User: The target is a bacterial general stress protein.

Target sequence: MILVILAHPNFDKSVANSTIINELKKSNLELEIRDIHSLYPDYKIDVKAEQEALLRHQTIVFQCPFYWLNIPAILKIWFEEVFEYQFAYGSKGDKLKDKNFILSSTVGAGEKEYKLVGKHHRDISEFIKNIEQTAYGSQMNYLPPTFLYSSSLKAGNLSDEVSKRAKEHAKKLITRLTEINELSKTSGEIISKVYTKN

Starting minibinder sequence: SSAEQEKEFFKLLRYLQKNAGDFAEYQIAAKHMLKIFRLIANMKKDGADPEEVTEAYKELLEGLRKIIKRLEKKKQ

Backbone model:
Amino acid sequence: MILVILAHPNFDKSVANSTIINELKKSNLELEIRDIHSLYPDYKIDVKAEQEALLRHQTIVFQCPFYWLNIPAILKIWFEEVFEYQFAYGSKGDKLKDKNFILSSTVGAGEKEYKLVGKHHRDISEFIKNIEQTAYGSQMNYLPPTFLYSSSLKAGNLSDEVSKRAKEHAKKLITRLTEINELSKTSGEIISKVYTKN
Amino acid sequence: SSAEQEKEFFKLLRYLQKNAGDFAEYQIAAKHMLKIFRLIANMKKDGADPEEVTEAYKELLEGLRKIIKRLEKKKQ
């Protein structure tokens, strides 16, 4: 089962993120979607509820826009509070060990802006090294992040075009998640048969 | 024999790891297969019934072959 942490401050008005979430919901994937802006409009995170949700899932997907070269503020707060000492790190902080970590982020700017000669002068992966390190420090499997570029309507991208590309992005994400689930199922079936025969 | 099964496991595991390349999902799957192998090897070391060990390795090899076949289809 897959946990989606959704962090968009204006989700209902979002073309890209709402399209991606809707495609995920239409899929055959077993999902729990936690819209943390809706759950925590005052930014006060129920740490135990979030930790319990994490414990129930093997694959964690973070769905959010890329704001100021990073994740949204509420998601940063969510990490600071939920990835707690002796839960996510520390000598007893092995509760997230071997869980899969996937960032799925929508980026207003075009991909070309994240090249040496583009506006941001480097690959987008350079801006999220802190997120990658958060997953490693929590003993999680950091899987390649995925980005939907040119998602800003303010920048002149057409809503229908963004929606179309968001559906394609979601289909790729669904295919990856389905494959992860099938590989995990194979491992689980072997373990079950080994313990049942013993 | 379980010794033959162990040799086959490492042959297939090395093949999976090499052919998985940058497909992170398959490298994680290889890591899990190795963990299960170690579980079965410890059962053998701790004196489990040889038939139970042989059956456990048979299940592991079948699962590993399924993963490899899935990877080969993905790369086509």

Model: All structures and binding outcomes here are computed predictions, and none is measured.

User: What do Glu52→Gln and Arg70→Met do to the binder?

Model: The mutant is predicted to bind more tightly and becomes the working design. In helix 3, Met70 keeps arginine's contact with target Glu182 and adds Leu183, a plausible partner for a nonpolar chain. Gln52 only grazes the target. Binder Lys66 gains a salt bridge and Glu25 escapes a nearby like charge, though Lys31 loses its bridge.

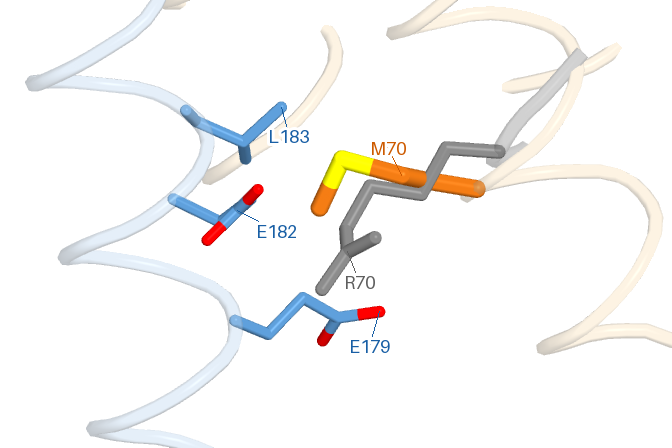
Arg70→Met, with the old side chain gray, the new one orange, and target Glu179, Glu182 and Leu183 blue. Dashes in these pictures mark polar contacts in a single prediction; a bond that most other predictions lack is treated as absent in the text.

User: What about Glu59→Gly with Leu60→Phe?

Model: Predicted binding is far weaker. Glycine gives up the salt bridge to target Lys193 and may destabilize helix 3. Phe60 rests against target Ile190, as leucine does.

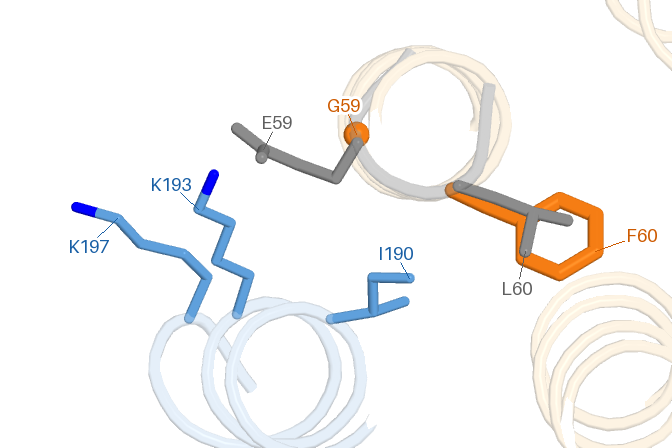
Glu59→Gly and Leu60→Phe beside target Ile190, Lys193 and Lys197.

User: And Ile36→Val with Lys74→Leu?

Model: This mutant badly underperforms in silico. In helix 2, Ile36 spans target Ser187, Ile190 and Ile191, while the shorter valine keeps only Ile191. Target Glu179 also loses its salt bridge to binder Lys74 and its hydrogen bond to binder Tyr26.

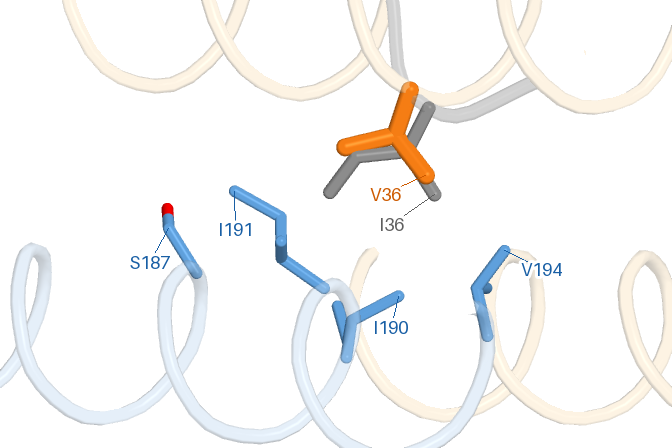
Ile36→Val with target Ser187, Ile190, Ile191 and Val194.

User: How do Met33→Leu and Ile40→Tyr fare?

Model: They make a much poorer predicted binder. Methionine lies against target Ser187 and Ile190, but leucine merely brushes Ile190. Tyr40 loses isoleucine's contact with target Val194, so helix 2 sheds nonpolar packing at two places.

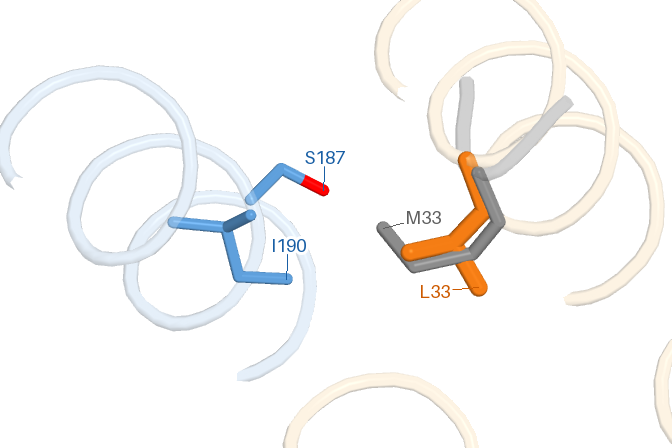
Met33→Leu near target Ser187 and Ile190.

User: What happens with Ala29→Val and Lys74→Ile?

Model: The pair is predicted to be strongly deleterious. Val29 still meets target Leu183, though its branching may fit less well than alanine. Ile74 cannot form the salt bridge to target Glu179, and binder Met43 leaves target Val194.

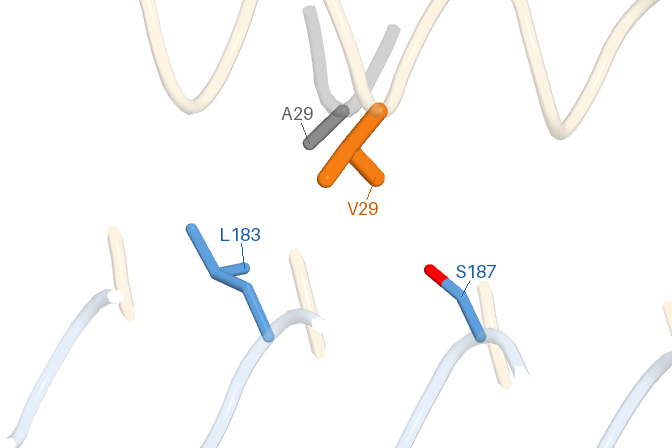
Ala29→Val beside target Leu183 and Ser187.

User: And Ile28→Val with Ile67→Val?

Model: This mutant outperforms the working design in silico and replaces it. Both smaller side chains keep their target partners, Asn141 for Val28 and Leu183 and Thr186 for Val67. Binder Lys31 regains its salt bridge to target Asp98 and hydrogen-bonds to Asn141, which may explain the gain.

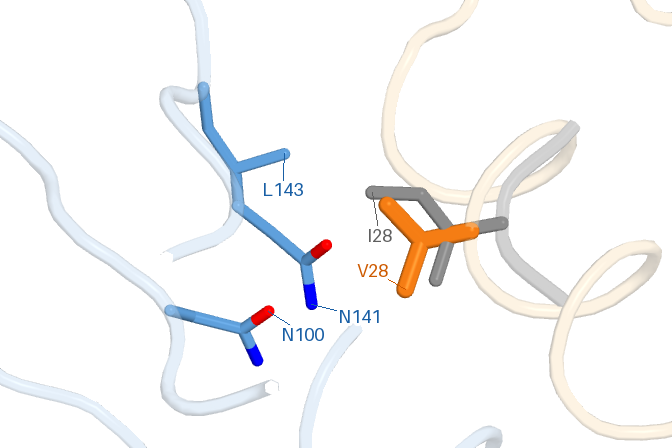
Ile28→Val with target Asn100, Asn141 and Leu143.

User: What comes of Met43→Trp and Gly63→Val?

Model: The mutant is predicted to bind far more weakly. Trp43 extends beyond target Val194 to Lys197 and Asn198, and Val63 meets target Thr186 and Ile190, which glycine hardly reaches. However, binder Met33 and Leu60 lose Ile190, suggesting that the added bulk displaces existing packing.

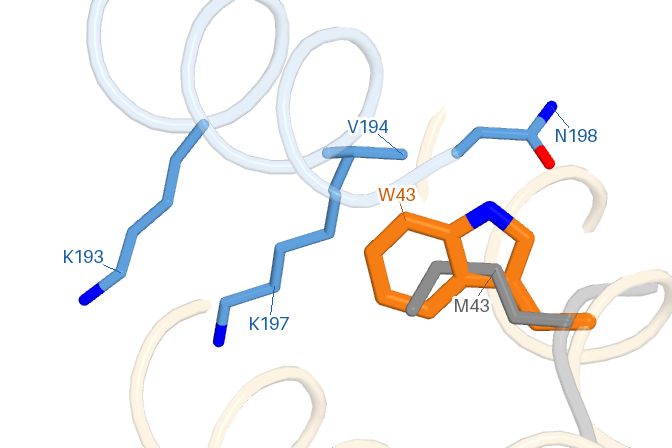
Met43→Trp near target Lys193, Val194, Lys197 and Asn198.

User: How about Lys35→Glu with Ile36→Asp?

Model: Together they are predicted to be very harmful. Glu35 replaces a salt bridge to target Asp98 with a like-charge pairing. Asp36 hydrogen-bonds to target Ser187 but loses Ile190 and puts a charge against nonpolar Ile191, probably a costly trade.

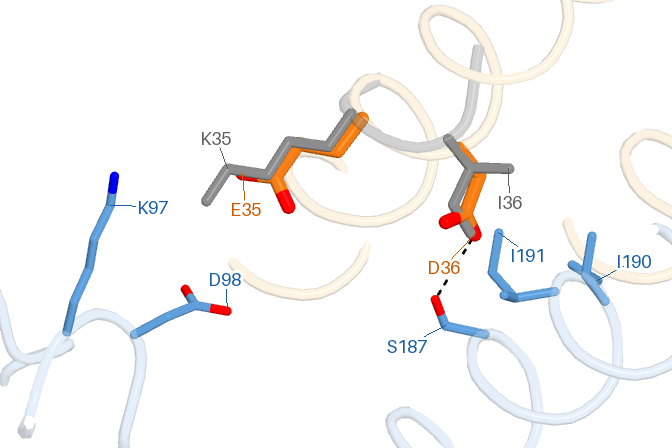
Lys35→Glu and Ile36→Asp with target Lys97, Asp98, Ser187, Ile190 and Ile191.

User: And Lys35→Gly with Val67→Ala?

Model: This is a far poorer predicted binder. Glycine drops the bridge to target Asp98 and may loosen helix 2. Alanine seems too short to replace valine, losing target Thr186 and only skimming Leu183.

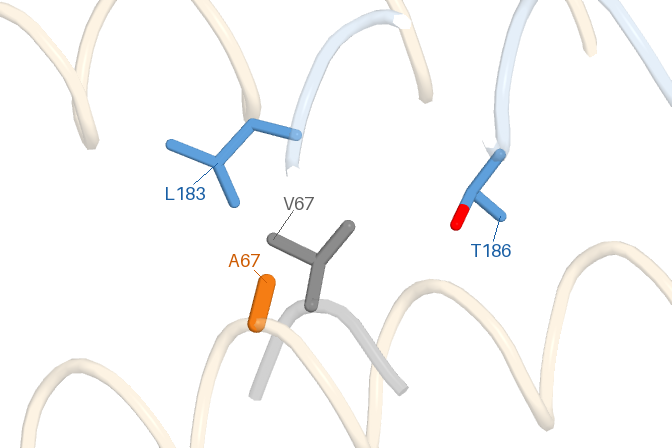
Val67→Ala beside target Leu183 and Thr186.

User: What do Lys35→Leu and Lys74→Leu do?

Model: They are predicted to be about neutral, so the working design stays. The salt bridges to target Asp98 and Glu179 both vanish, while binder His32 gains a hydrogen bond to Asp98. These bridges appear dispensable, so losing them probably does not by itself explain the earlier setbacks.

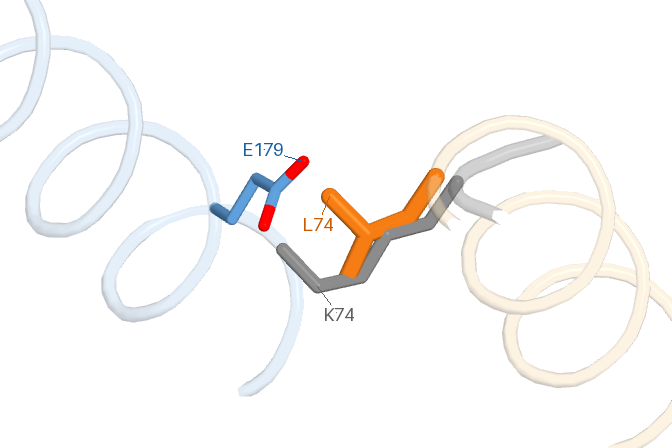
Lys74→Leu near target Glu179.

User: What about Ala29→Met with Val67→Tyr?

Model: The mutant underperforms severely in silico. Both original residues touch target Leu183, and two larger ones might crowd it. The model cannot place this binder reliably, so that remains a guess.

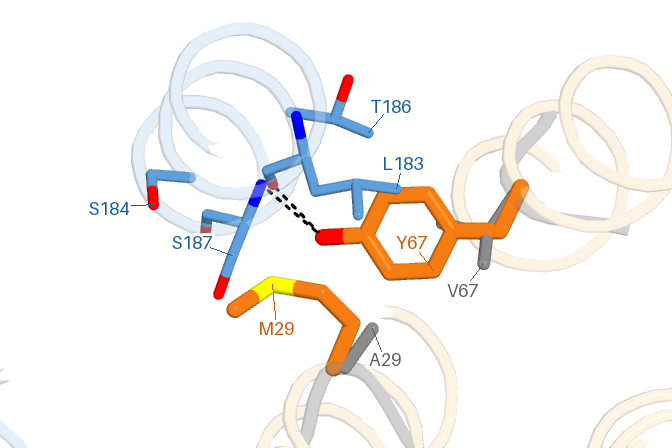
Ala29→Met and Val67→Tyr with target Leu183, Ser184, Thr186 and Ser187.

User: And Ile36→Met with Lys74→Arg?

Model: Much weaker binding is predicted. Met36 retains isoleucine's target partners, and Arg74 keeps the bridge to target Glu179 without lysine's packing. Binder Val67 slips off target Thr186, but these modest changes do not explain so large a drop.

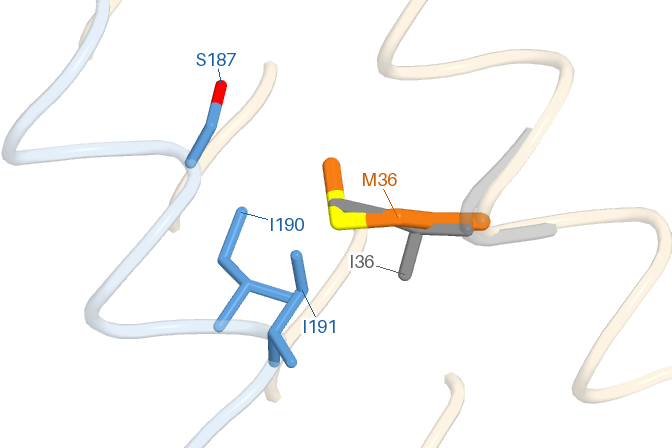
Ile36→Met beside target Ser187, Ile190 and Ile191.

User: How do Ala24→Ser and Lys31→Ile fare?

Model: They are predicted to be highly deleterious. Ser24 sits against target Pro144 just as alanine does. Nonpolar Ile31 loses both the salt bridge to target Asp98 and the hydrogen bond to Asn141, the likelier cause.

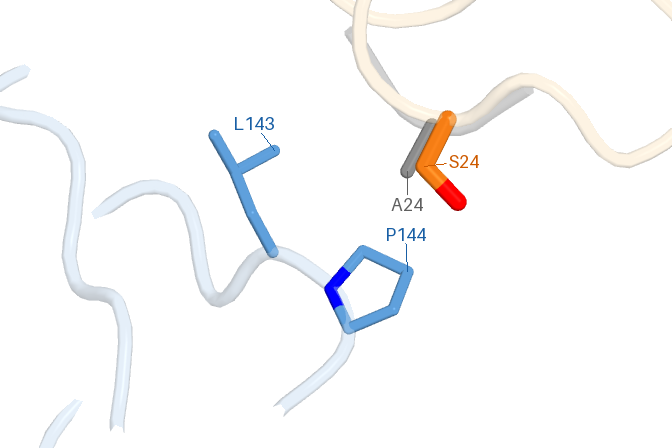
Ala24→Ser near target Leu143 and Pro144.

User: What happens with Glu25→Gln and Ile36→Leu?

Model: The result is a poorer predicted binder. In helix 2, uncharged Gln25 trades a salt bridge with target Arg176 for a hydrogen bond to Glu179, perhaps an unequal exchange. Leu36 keeps isoleucine's partners, though binder Leu60 loses target Ile190.

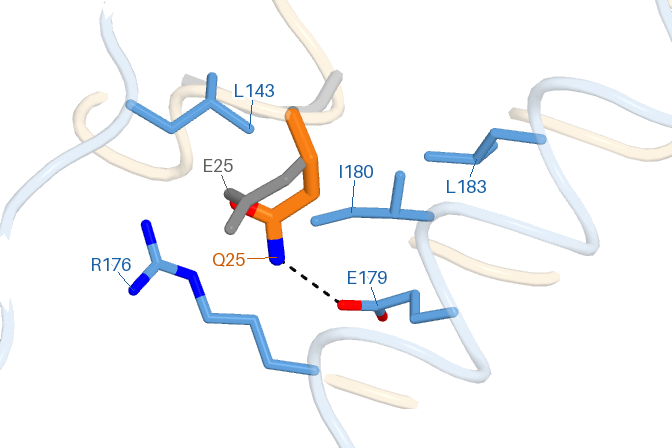
Glu25→Gln with target Arg176, Glu179, Ile180 and Leu183.

User: And Glu25→Arg with Leu60→Val?

Model: This pair is predicted to be very harmful. Arg25 bridges to target Glu179 but probably repels Arg176, glutamate's partner, and binder Tyr26 loses its hold on Glu179. The shorter Val60 scarcely reaches target Ile190.

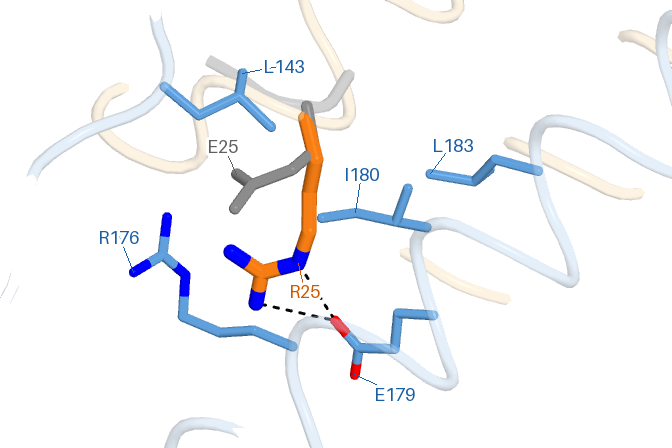
Glu25→Arg beside target Arg176, Glu179, Ile180 and Leu183.

User: What comes of His32→Asn and Ala56→Asn?

Model: The edits are predicted to be beneficial, and both enter the working design. Asn32, like histidine, makes only glancing contact, and Asn56 keeps alanine's place against target Val194. Binder Ile40 gains Val194 while Leu60 and Val67 lose some packing, so the contacts offer no clear explanation.

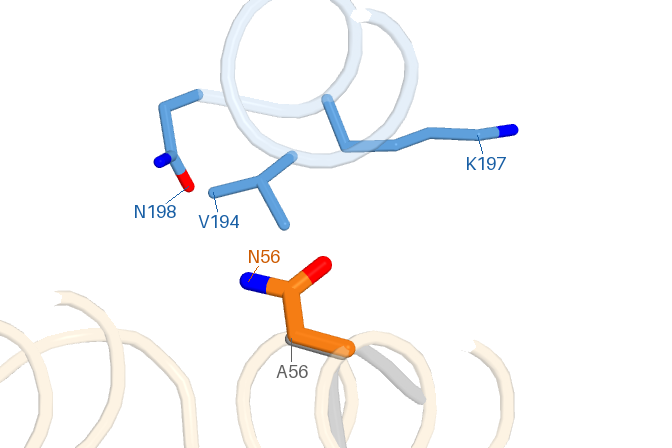
Ala56→Asn near target Val194, Lys197 and Asn198.

User: How about Asp46→Lys with Val67→Ile?

Model: Predicted binding is about unchanged, and neither edit is kept. Binder position 46 makes no lasting target contact with either charge. Ile67 adds target Thr186 to valine's Leu183 contact, without evident benefit.

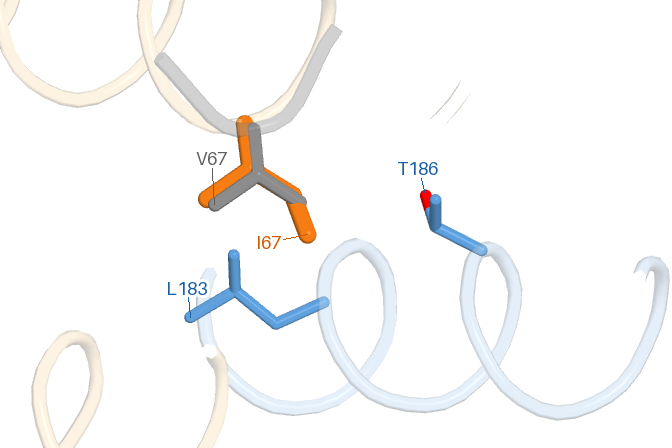
Val67→Ile with target Leu183 and Thr186.

User: Which design is best overall?

Model: The working design carrying Ile28→Val, His32→Asn, Glu52→Gln, Ala56→Asn, Ile67→Val and Arg70→Met. It is predicted to bind far more tightly than the start, with a confidently modelled interface.

Final sequence: SSAEQEKEFFKLLRYLQKNAGDFAEYQVAAKNMLKIFRLIANMKKDGADPEQVTENYKELLEGLRKVIKMLEKKKQ

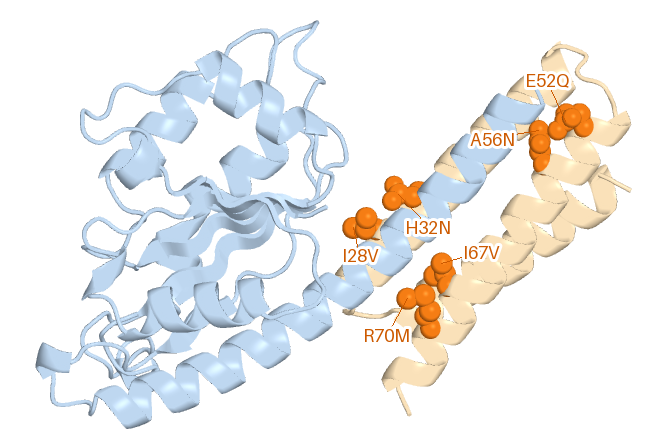
The final complex, with the target pale blue, the binder pale orange and side chains changed from the start as orange spheres.

User: What does this target want from a binder?

Model: The predictions favor closely fitted, mostly nonpolar side chains along the target helix from Leu183 to Tyr195. Binder Tyr26, a small Ala29, valine or isoleucine at 67, and Met70 surround target Leu183. Binder Met33 and Ile36 cover target Ile190, with Ile36 also reaching Ile191, while binder Leu39, Ile40 and Met43 cover the Val194 and Tyr195 patch.

Around this strip, they favor complementary charges: binder Glu25, Lys31, Glu59 and Lys66 against target Arg176, Asp98, Lys193 and Glu182, respectively. Binder Lys35 and Lys74 appear less essential.

Because the edits come in pairs, each individual preference is an inference. With that caution, the predictions favor keeping binder Ile36 and avoiding extra bulk at 29, 40, 43 or 63, very small or large residues at 67, new glycines within the helices, and like charges facing target Asp98 or Arg176.